Target, an ArnR1-like winged helix-turn-helix domain-containing protein from Methanosarcinales: MRDLIITSNRNYNGDILRKDRSRWEIVQDLLKVTKEEKKVKKTRIMQGAYLDWRNFQRYFVFLLEEGLIENCDSNCYEITKRGEELIRRLDQVDEILNRKV

Starting nanobody, numbered sequentially along the chain: DVQLQESGGGSVQAGGSLTLSCTASGLVSEIELMGWYRQAPGKERELIATIDDDGNPRYKDSVQGRFIITRDNTGDNTKSTVTLQMNRLKPEDTAVYYCNTAASASDEETWGQGTRVTVSS

Folding the sequences together gives this model.
């Protein structure tokens, strides 16, 4: 969350906050695809979460660095226990924000 | 090394159809994902459809049911062609359309030059 206080005015221009998905919604989608596909190729995770390559690469690096997914073999990725826990917690946030889903 | 050649753009009236084509050549056996992006005037480029090497498509909600992405690989692995059939076109579909490829081995994507699609009301 260091970027919440970033000094670049391009990241938090007022009216541009109208975006399709929040950062945590994107993380949630990526983790769910990885969990459902189990041992999955990088490009399949991207396709399943409906991200362009540039945005996907930034999130993918984050997921690996935070230990939310892990490499299982050449071009193989799977969700970790930490990643599954994050899904569970994000689902709880969604229930609160959307009342009942 | 992958080279892309796009074709099929043009002008059409609302409700009409167009077909875009993109042929990849070179190291096509390593291409795992092919797709189409579009960029409307004054907007950011957006992903609209992808298709993997098994032929499984994925679509942006705004085009699902109207656009059909298909992929044809040659039997000799020298070319791969992706086609975007665009039906029931709307003025908001007006954009420059870009073909794109991704392969896990390179971590690099390849872009076409873009082809203009204009839909008049």
């Amino acid at each position: 969350m260091r970027d919440l206080i970033i000094t670049s005015n391009r990241n938090y221009n007022g009216d541009i906050l109208r975006k399709d998905r929040s950062r945590w919604e994107i993380v949630q989608d990526l983790l769910k695809v990885t969990k459902e596909e189990k041992k999955v190729k990088k490009t399949r995770i991207m396709q399943g979460a409906y991200l362009d390559w540039r945005n996907f690469q930034r999130y993918f690096v984050f997921l690996l660095e935070e230990g939310l997914i892990e490499n299982c073999d050449s071009n193989c990725y799977e969700i970790t226990k930490r990643g599954e826990e994050l899904i569970r917690r994000l689902d709880q946030v969604d229930e609160i924000l959307n009342r009942k889903v | 090394d992958v080279q892309l050649q796009e074709s099929g753009g043009g002008s059409v009236q609302a409700g009409g159809s167009l077909t875009l084509s993109c042929t990849a050549s070179g190291l096509v056996s390593e291409i795992e994902l092919m797709g189409w992006y579009r960029q409307a005037p004054g907007k950011e480029r957006e992903l609209i459809a992808t298709i993997d090497d098994d032929g499984n498509p994925r679509y942006k909600d705004s085009v699902q049911g109207r656009f059909i992405i298909t992929r044809d690989n040659t039997g000799d692995n020298t070319k791969s062609t992706v086609t975007l059939q665009m039906n029931r076109l709307k003025p908001e579909d007006t954009a420059v359309y870009y073909c794109n490829t991704a392969a896990s081995a390179s971590d690099e994507e390849t872009w076409g030059q873009g082809t203009r699609v204009t839909v008049s009301s």

All structures and changes in binding described here are computed, and none has been checked by measurement.

Problem: What does E32->K/D107->V do to the starting nanobody?

Solution: The variant is predicted to bind worse, so the starting design stays as the template. In CDR1, E32 hydrogen-bonds to target T43 and N75. In CDR3, D107 forms a salt bridge with target K42 and a backbone hydrogen bond with target W53. The variant has no reliable bound structure. Losing acids beside a lysine-bearing surface is a plausible cause, but the two effects cannot be separated.

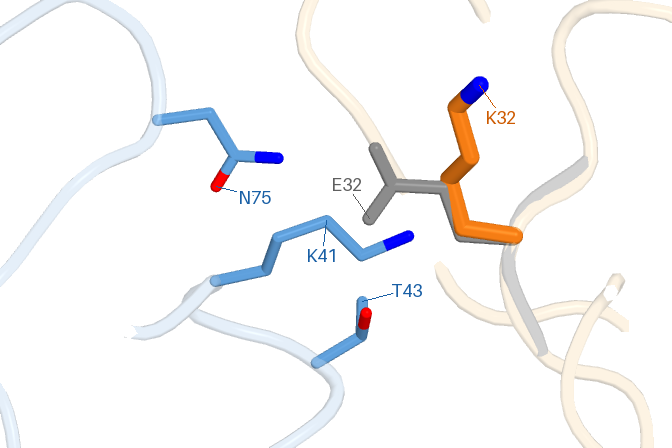
E32->K laid onto the template's pose near target K41, T43 and N75, with the old side chain gray, the new one orange and target residues blue. In every panel, a dashed line is a polar contact in that particular model; the description keeps to bonds found in a majority of the models.

Problem: How does D52->T in CDR2 affect the nanobody?

Solution: Predicted binding is essentially unchanged, and the template stays. Aspartate and threonine both only graze target R44 and Q47, so the charge appears to contribute little in this arrangement.

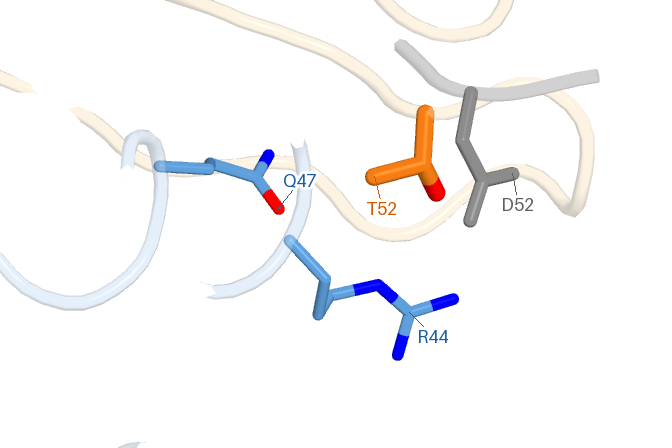
D52->T beside target R44 and Q47.

Problem: What comes of P57->I/S104->A?

Solution: The pair is predicted to improve binding and becomes the template. CDR2 position 57 stays at the fringe of target Q47. In CDR3, S104 gives up its hydrogen bond to target N75, and A104 makes a backbone hydrogen bond with target K42.

Elsewhere, binder D52 and D54 gain salt bridges with target K41, framework L47 moves from target Y50 to target D52, and binder D107 loses its backbone bond to target W53. The added charge pairing may explain the gain, though neither mutation can be credited alone.

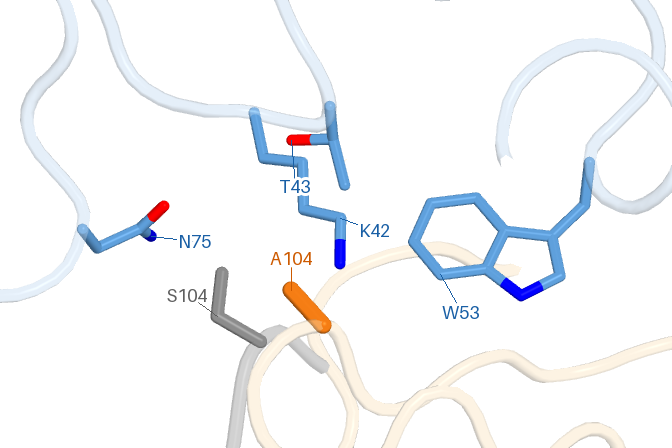
S104->A among target K42, T43, W53 and N75.

Problem: How does E109->Y in CDR3 compare with the template?

Solution: It scores below the template and is dropped. Tyrosine rests against target W53, as glutamate does, but the nanobody shifts. Binder D52 and D54 lose their salt bridges with target K41, and binder A104 loses its backbone bond to target K42. An aromatic neighbor for tryptophan apparently does not make up for these losses.

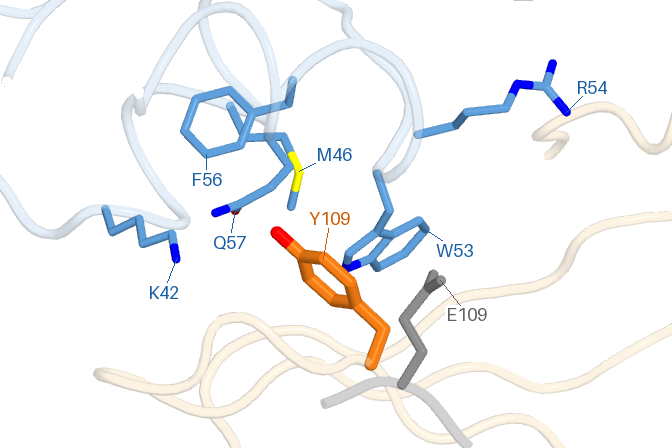
E109->Y with target W53 and nearby K42, M46 and Q57.

Problem: What happens with N56->F/A103->Y?

Solution: Predicted affinity is about level, so the template is retained. In CDR2, F56 keeps the asparagine's contact with target R44 and its backbone bond to target Q47, and adds packing against Q47. CDR3 position 103 only brushes target W53 with either side chain.

Binder D52 and D54 gain salt bridges with target R44, and binder D107 regains its backbone bond to target W53, while the bond between binder A104 and target K42 disappears. The gains and losses may roughly cancel.

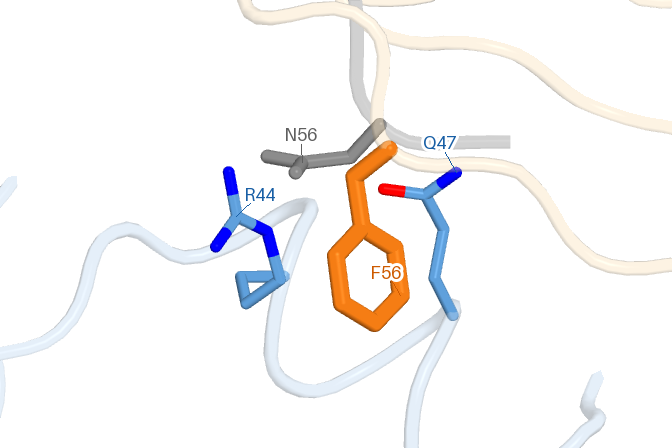
N56->F beside target R44 and Q47.

Problem: What is the effect of I57->L/A102->S?

Solution: Predicted binding is much weaker, and the pair is discarded. In the template, I57 hardly reaches target Q47, while A102 in CDR3 lies against target W53. The variant cannot be placed on the target with confidence. A hydroxyl may suit the tryptophan's nonpolar face poorly, although leucine could also alter the shape of CDR2.

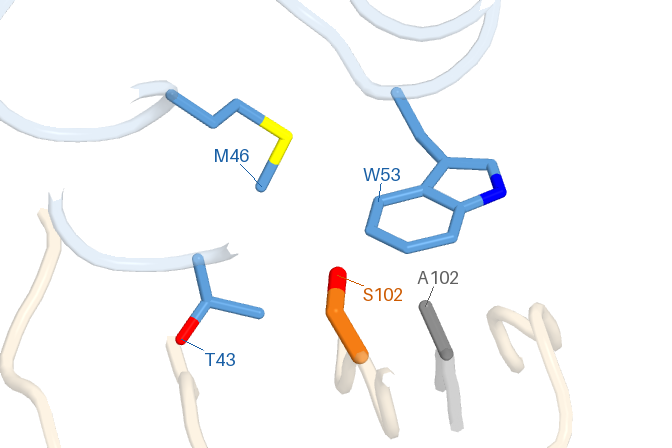
A102->S near target T43, M46 and W53.

Problem: How does the nanobody fare with E109->L?

Solution: This mutation is predicted to impair binding and is not kept. Leucine still contacts target W53, but the nanobody changes position. Binder L33 loses target Q47, binder D52 loses its salt bridge with target K41, and binder A104 loses its bond to target K42. New salt bridges from binder D52 and D54 to target R44, and a backbone bond from binder D107 to target W53, do not compensate.

Tyrosine and leucine both preserve the tryptophan contact yet shift the complex, which suggests that glutamate helps set the nanobody's orientation.

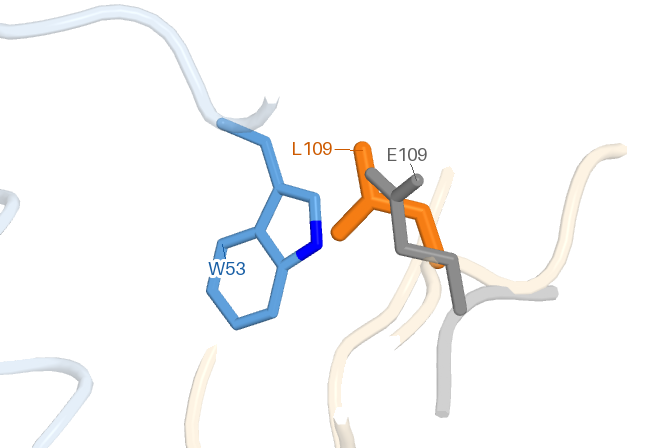
E109->L beside target W53, with the old binder laid onto the new pose.

Problem: What does L33->G do in CDR1?

Solution: The variant scores far below the template and is set aside. L33 nestles against T43, M46 and Q47 on a target helix. Glycine has no side chain to fill that space and makes the loop more flexible, and no dependable complex emerges. This single mutation points to L33 as a hydrophobic anchor.

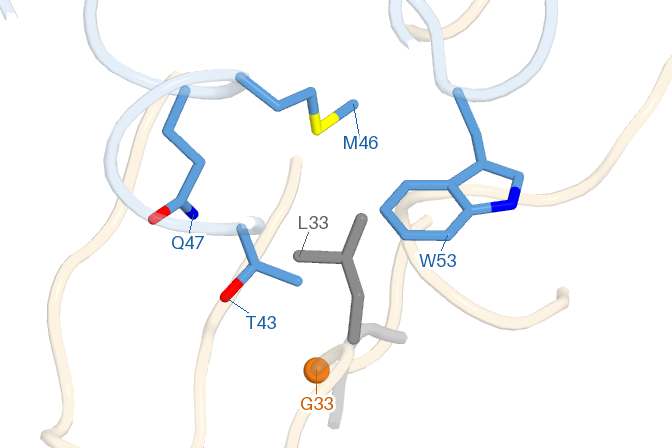
L33->G laid onto the template's pose, with target T43, M46, Q47 and W53.

Problem: What follows from L33->V/D53->N?

Solution: Predicted affinity is lower, and the template stands. Valine is hydrophobic but has less reach than leucine toward target T43, M46 and Q47. In CDR2, asparagine resembles D53 in shape but lacks the charge for its salt bridge with target K41. The variant's placement is uncertain, and either change could be responsible.

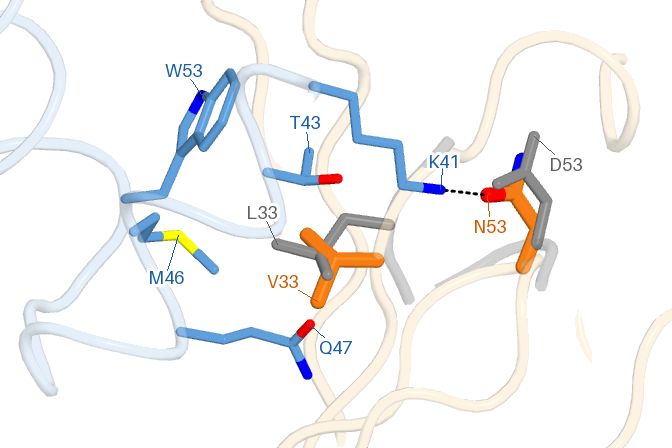
L33->V/D53->N with target K41, T43, M46, Q47 and W53.

Problem: How does I51->E/D53->S in CDR2 perform?

Solution: It is predicted to bind worse than the template and is not adopted. Position 51 remains marginal to target Q47, while S53 replaces the salt bridge to target K41 with a hydrogen bond. Binder E32 also loses its packing against target T43 and its bond to target N75, and binder R58 no longer leans on target Q47. A neutral hydroxyl may hold the lysine less well, but a new charge at position 51 could also disturb the loop.

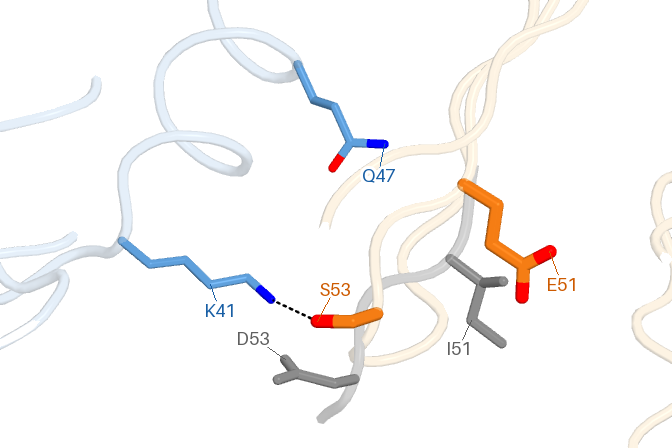
I51->E/D53->S near target K41 and Q47.

Problem: What is the result of D53->Q/D107->L?

Solution: The variant is predicted to bind far worse and is discarded. In the template, D53 pairs with target K41, while D107 pairs with target K42 and both touches and hydrogen-bonds to target Q57. Neither replacement can form a salt bridge, and the binding mode is left unresolved. Removing partners of both lysines together probably explains the size of the drop.

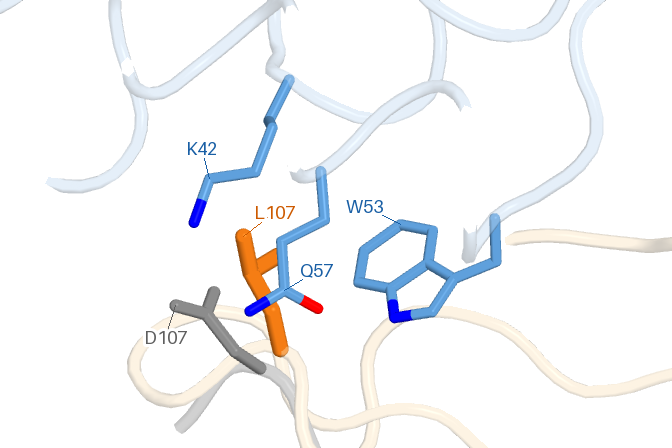
D107->L near target K42, W53 and Q57.

Problem: Where does L33->G/I57->Y rank?

Solution: It scores far below the template, which is retained. Glycine again removes the side chain that meets target T43, M46 and Q47, and no credible complex results. L33->G causes a large drop by itself, so this says little about tyrosine at the peripheral position 57, except that it offers no rescue.

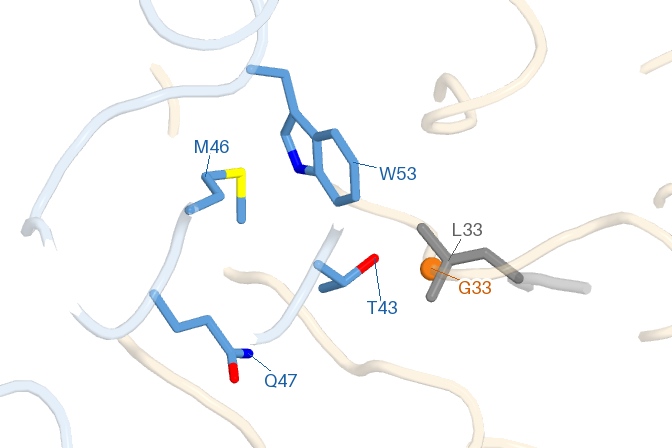
L33->G with target T43, M46, Q47 and W53.

Problem: What does T50->K/I57->F do in CDR2?

Solution: Predicted affinity is much lower, and neither mutation is kept. T50 hydrogen-bonds to target Q47, which I57 only skims. The variant has no well-defined position on the target. A long, positive lysine may fit badly where a small hydroxyl serves, although phenylalanine's share of the effect is unknown.

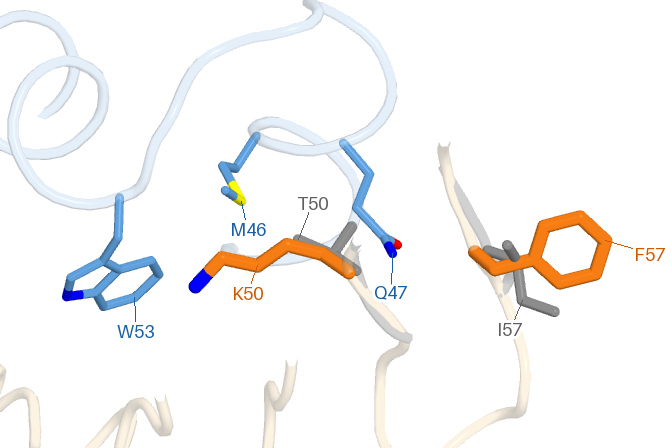
T50->K/I57->F laid onto the template's pose near target M46, Q47 and W53.

Problem: How does D52->E/R58->K in CDR2 compare?

Solution: The pair is predicted to impair binding severely, so the template stays. Binder D52 forms a salt bridge with target K41, while binder R58 lies along target Q47 and Y50 and hydrogen-bonds to Y50. Both charges are conserved, yet no trustworthy complex is obtained. Geometry may be the reason, since glutamate is longer than aspartate and lysine lacks arginine's flat guanidinium group.

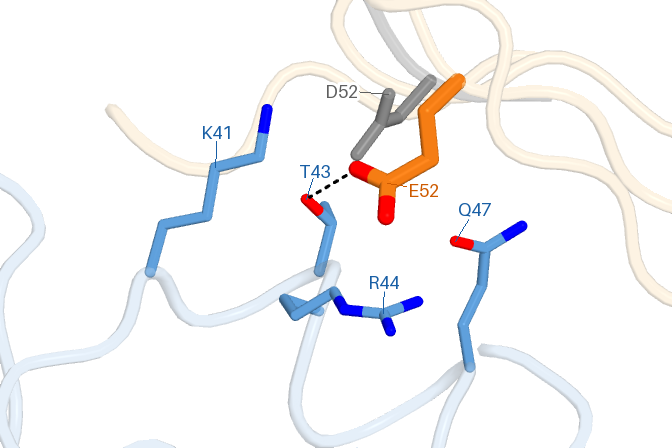
D52->E among target K41, T43, R44 and Q47.

Problem: What happens with D52->N?

Solution: Predicted binding is stronger, and this variant becomes the template. Binder position 52 trades its salt bridge with target K41 for a hydrogen bond to target T43. Binder D53 and D54 already pair with that lysine, so a neutral amide of aspartate's size may be more useful than another acid. The unchanged prediction with threonine, on the starting design, also suggests that this charge is dispensable.

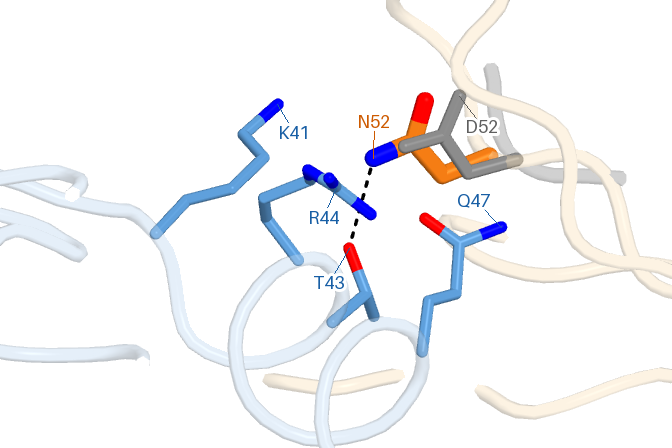
D52->N among target K41, T43, R44 and Q47.

Problem: What is the effect of N56->W/R58->W in CDR2?

Solution: The variant scores below the new template and is dropped. W56 preserves the contact with target R44 and the backbone bond to target Q47. W58 still touches target Y50, but loses arginine's packing against Q47 and its hydrogen bonds to Y50 and the Q47 backbone. The nanobody also shifts.

The swap removes a positive charge close to target R44, but the lost contacts or the added bulk seem to outweigh that relief.

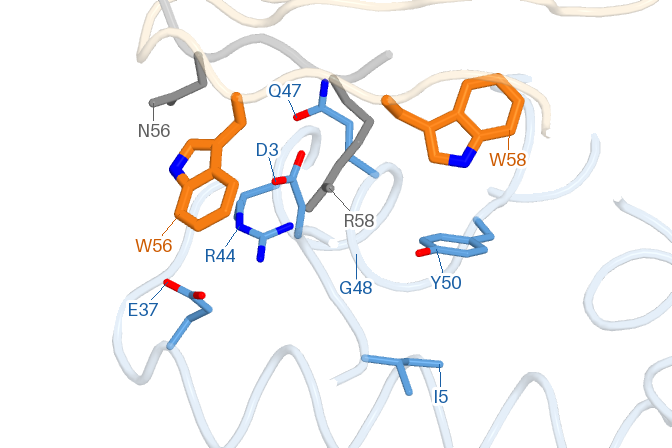
N56->W/R58->W with target R44, Q47, G48 and Y50.

Problem: How does the template respond to L33->Q/D53->S?

Solution: Predicted binding is far weaker, and the pair is not carried forward. Glutamine puts a polar amide where leucine meets target T43, M46 and Q47, and serine removes a salt bridge with target K41. The variant finds no convincing placement. With serine paired instead with I51->E, a complex still forms in the model, hinting that the loss of leucine matters here.

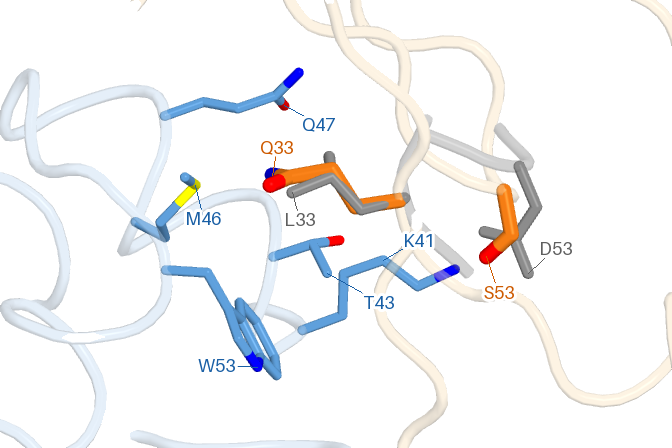
L33->Q/D53->S laid onto the template's pose, with target K41, T43, M46, Q47 and W53.

Problem: What comes of L33->R/A103->L?

Solution: This variant is predicted to bind much worse and is discarded. Arginine brings a long, charged side chain to the patch formed by target T43, M46 and Q47, and the bound arrangement becomes unreliable. A103 has only a glancing contact with target W53 and accepts tyrosine in another variant, so the change at position 33 is the likelier cause.

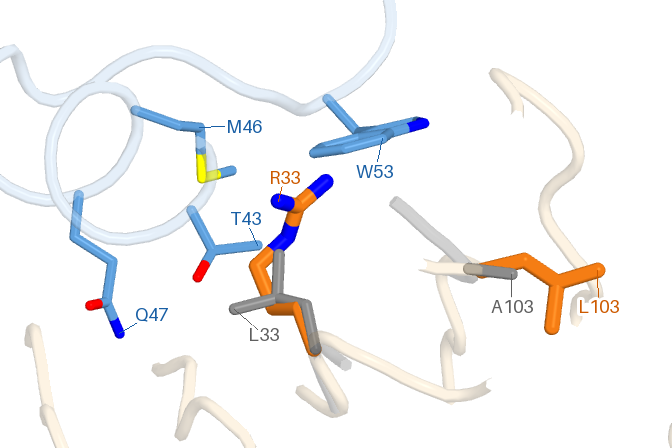
L33->R/A103->L laid onto the template's pose, with target T43, M46, Q47 and W53.

Problem: What does A102->V/S106->T do in CDR3?

Solution: Predicted affinity is higher, and the variant becomes the template. V102 keeps the contact with target W53 and offers more nonpolar surface than alanine, while position 106 has no stable target contact before or after. Binder D107 now rests against W53 instead of target Q57. Binder R58 is no longer close to the like charge of target R44, and loses its bond to the target Q47 backbone.

A closer fit around the tryptophan is a reasonable explanation, but threonine may contribute by shaping the loop.

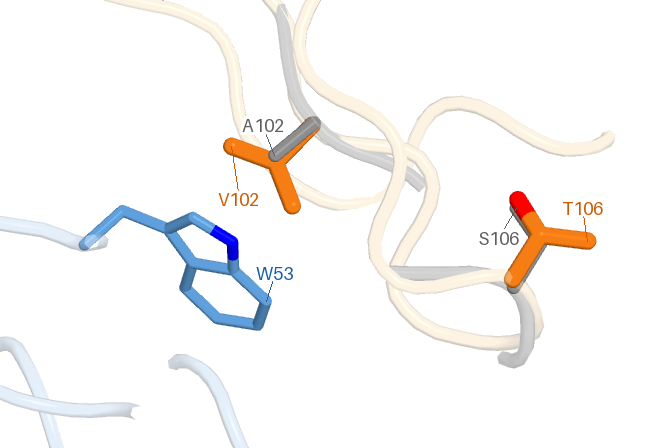
A102->V/S106->T near target W53, with the old binder laid onto the new pose.

The best design overall carries D52->N/P57->I/A102->V/S104->A/S106->T. It is predicted to bind far better than the starting nanobody, with moderate confidence in the modelled interface.

Its sequence is: DVQLQESGGGSVQAGGSLTLSCTASGLVSEIELMGWYRQAPGKERELIATINDDGNIRYKDSVQGRFIITRDNTGDNTKSTVTLQMNRLKPEDTAVYYCNTVAAATDEETWGQGTRVTVSS

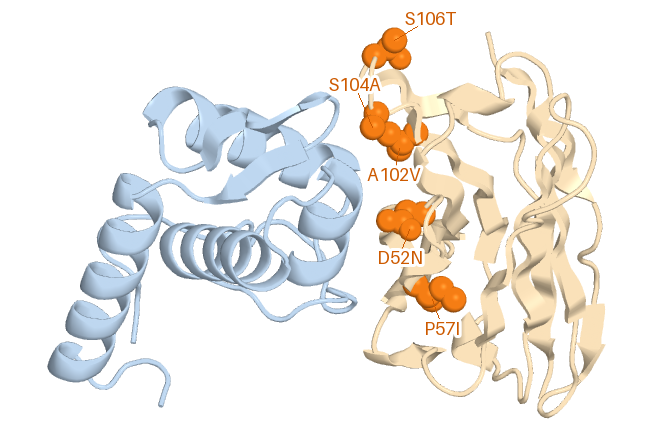
The whole final complex, with the target pale blue, the binder pale orange and side chains that differ from the start as orange spheres.

On this target, the predictions favor a hydrophobic anchor surrounded by acids and short polar side chains. Leucine at binder position 33 covers target T43, M46 and Q47, and every variant that replaces it scores lower. Target W53 is met by binder V102, D107 and E109, with a compact nonpolar residue apparently suiting position 102. Acids at binder positions 53 and 54 pair with target K41, and the acid at 107 pairs with target K42.

Binder position 52 does best with a neutral asparagine bonding to target T43. Binder E32 bonds to target T43 and N75, binder T50 and N56 bond to target Q47, and binder R58 lies against target Q47 and Y50. Framework Y37 and L47 contact target D52, though neither is varied here.

The predictions argue against shrinking L33 or making it polar, and against tyrosine or leucine in place of E109. More tentatively, because the evidence comes from paired mutations, they disfavor removing the acids at binder positions 32, 53 and 107, replacing T50 or R58, and putting serine at position 102.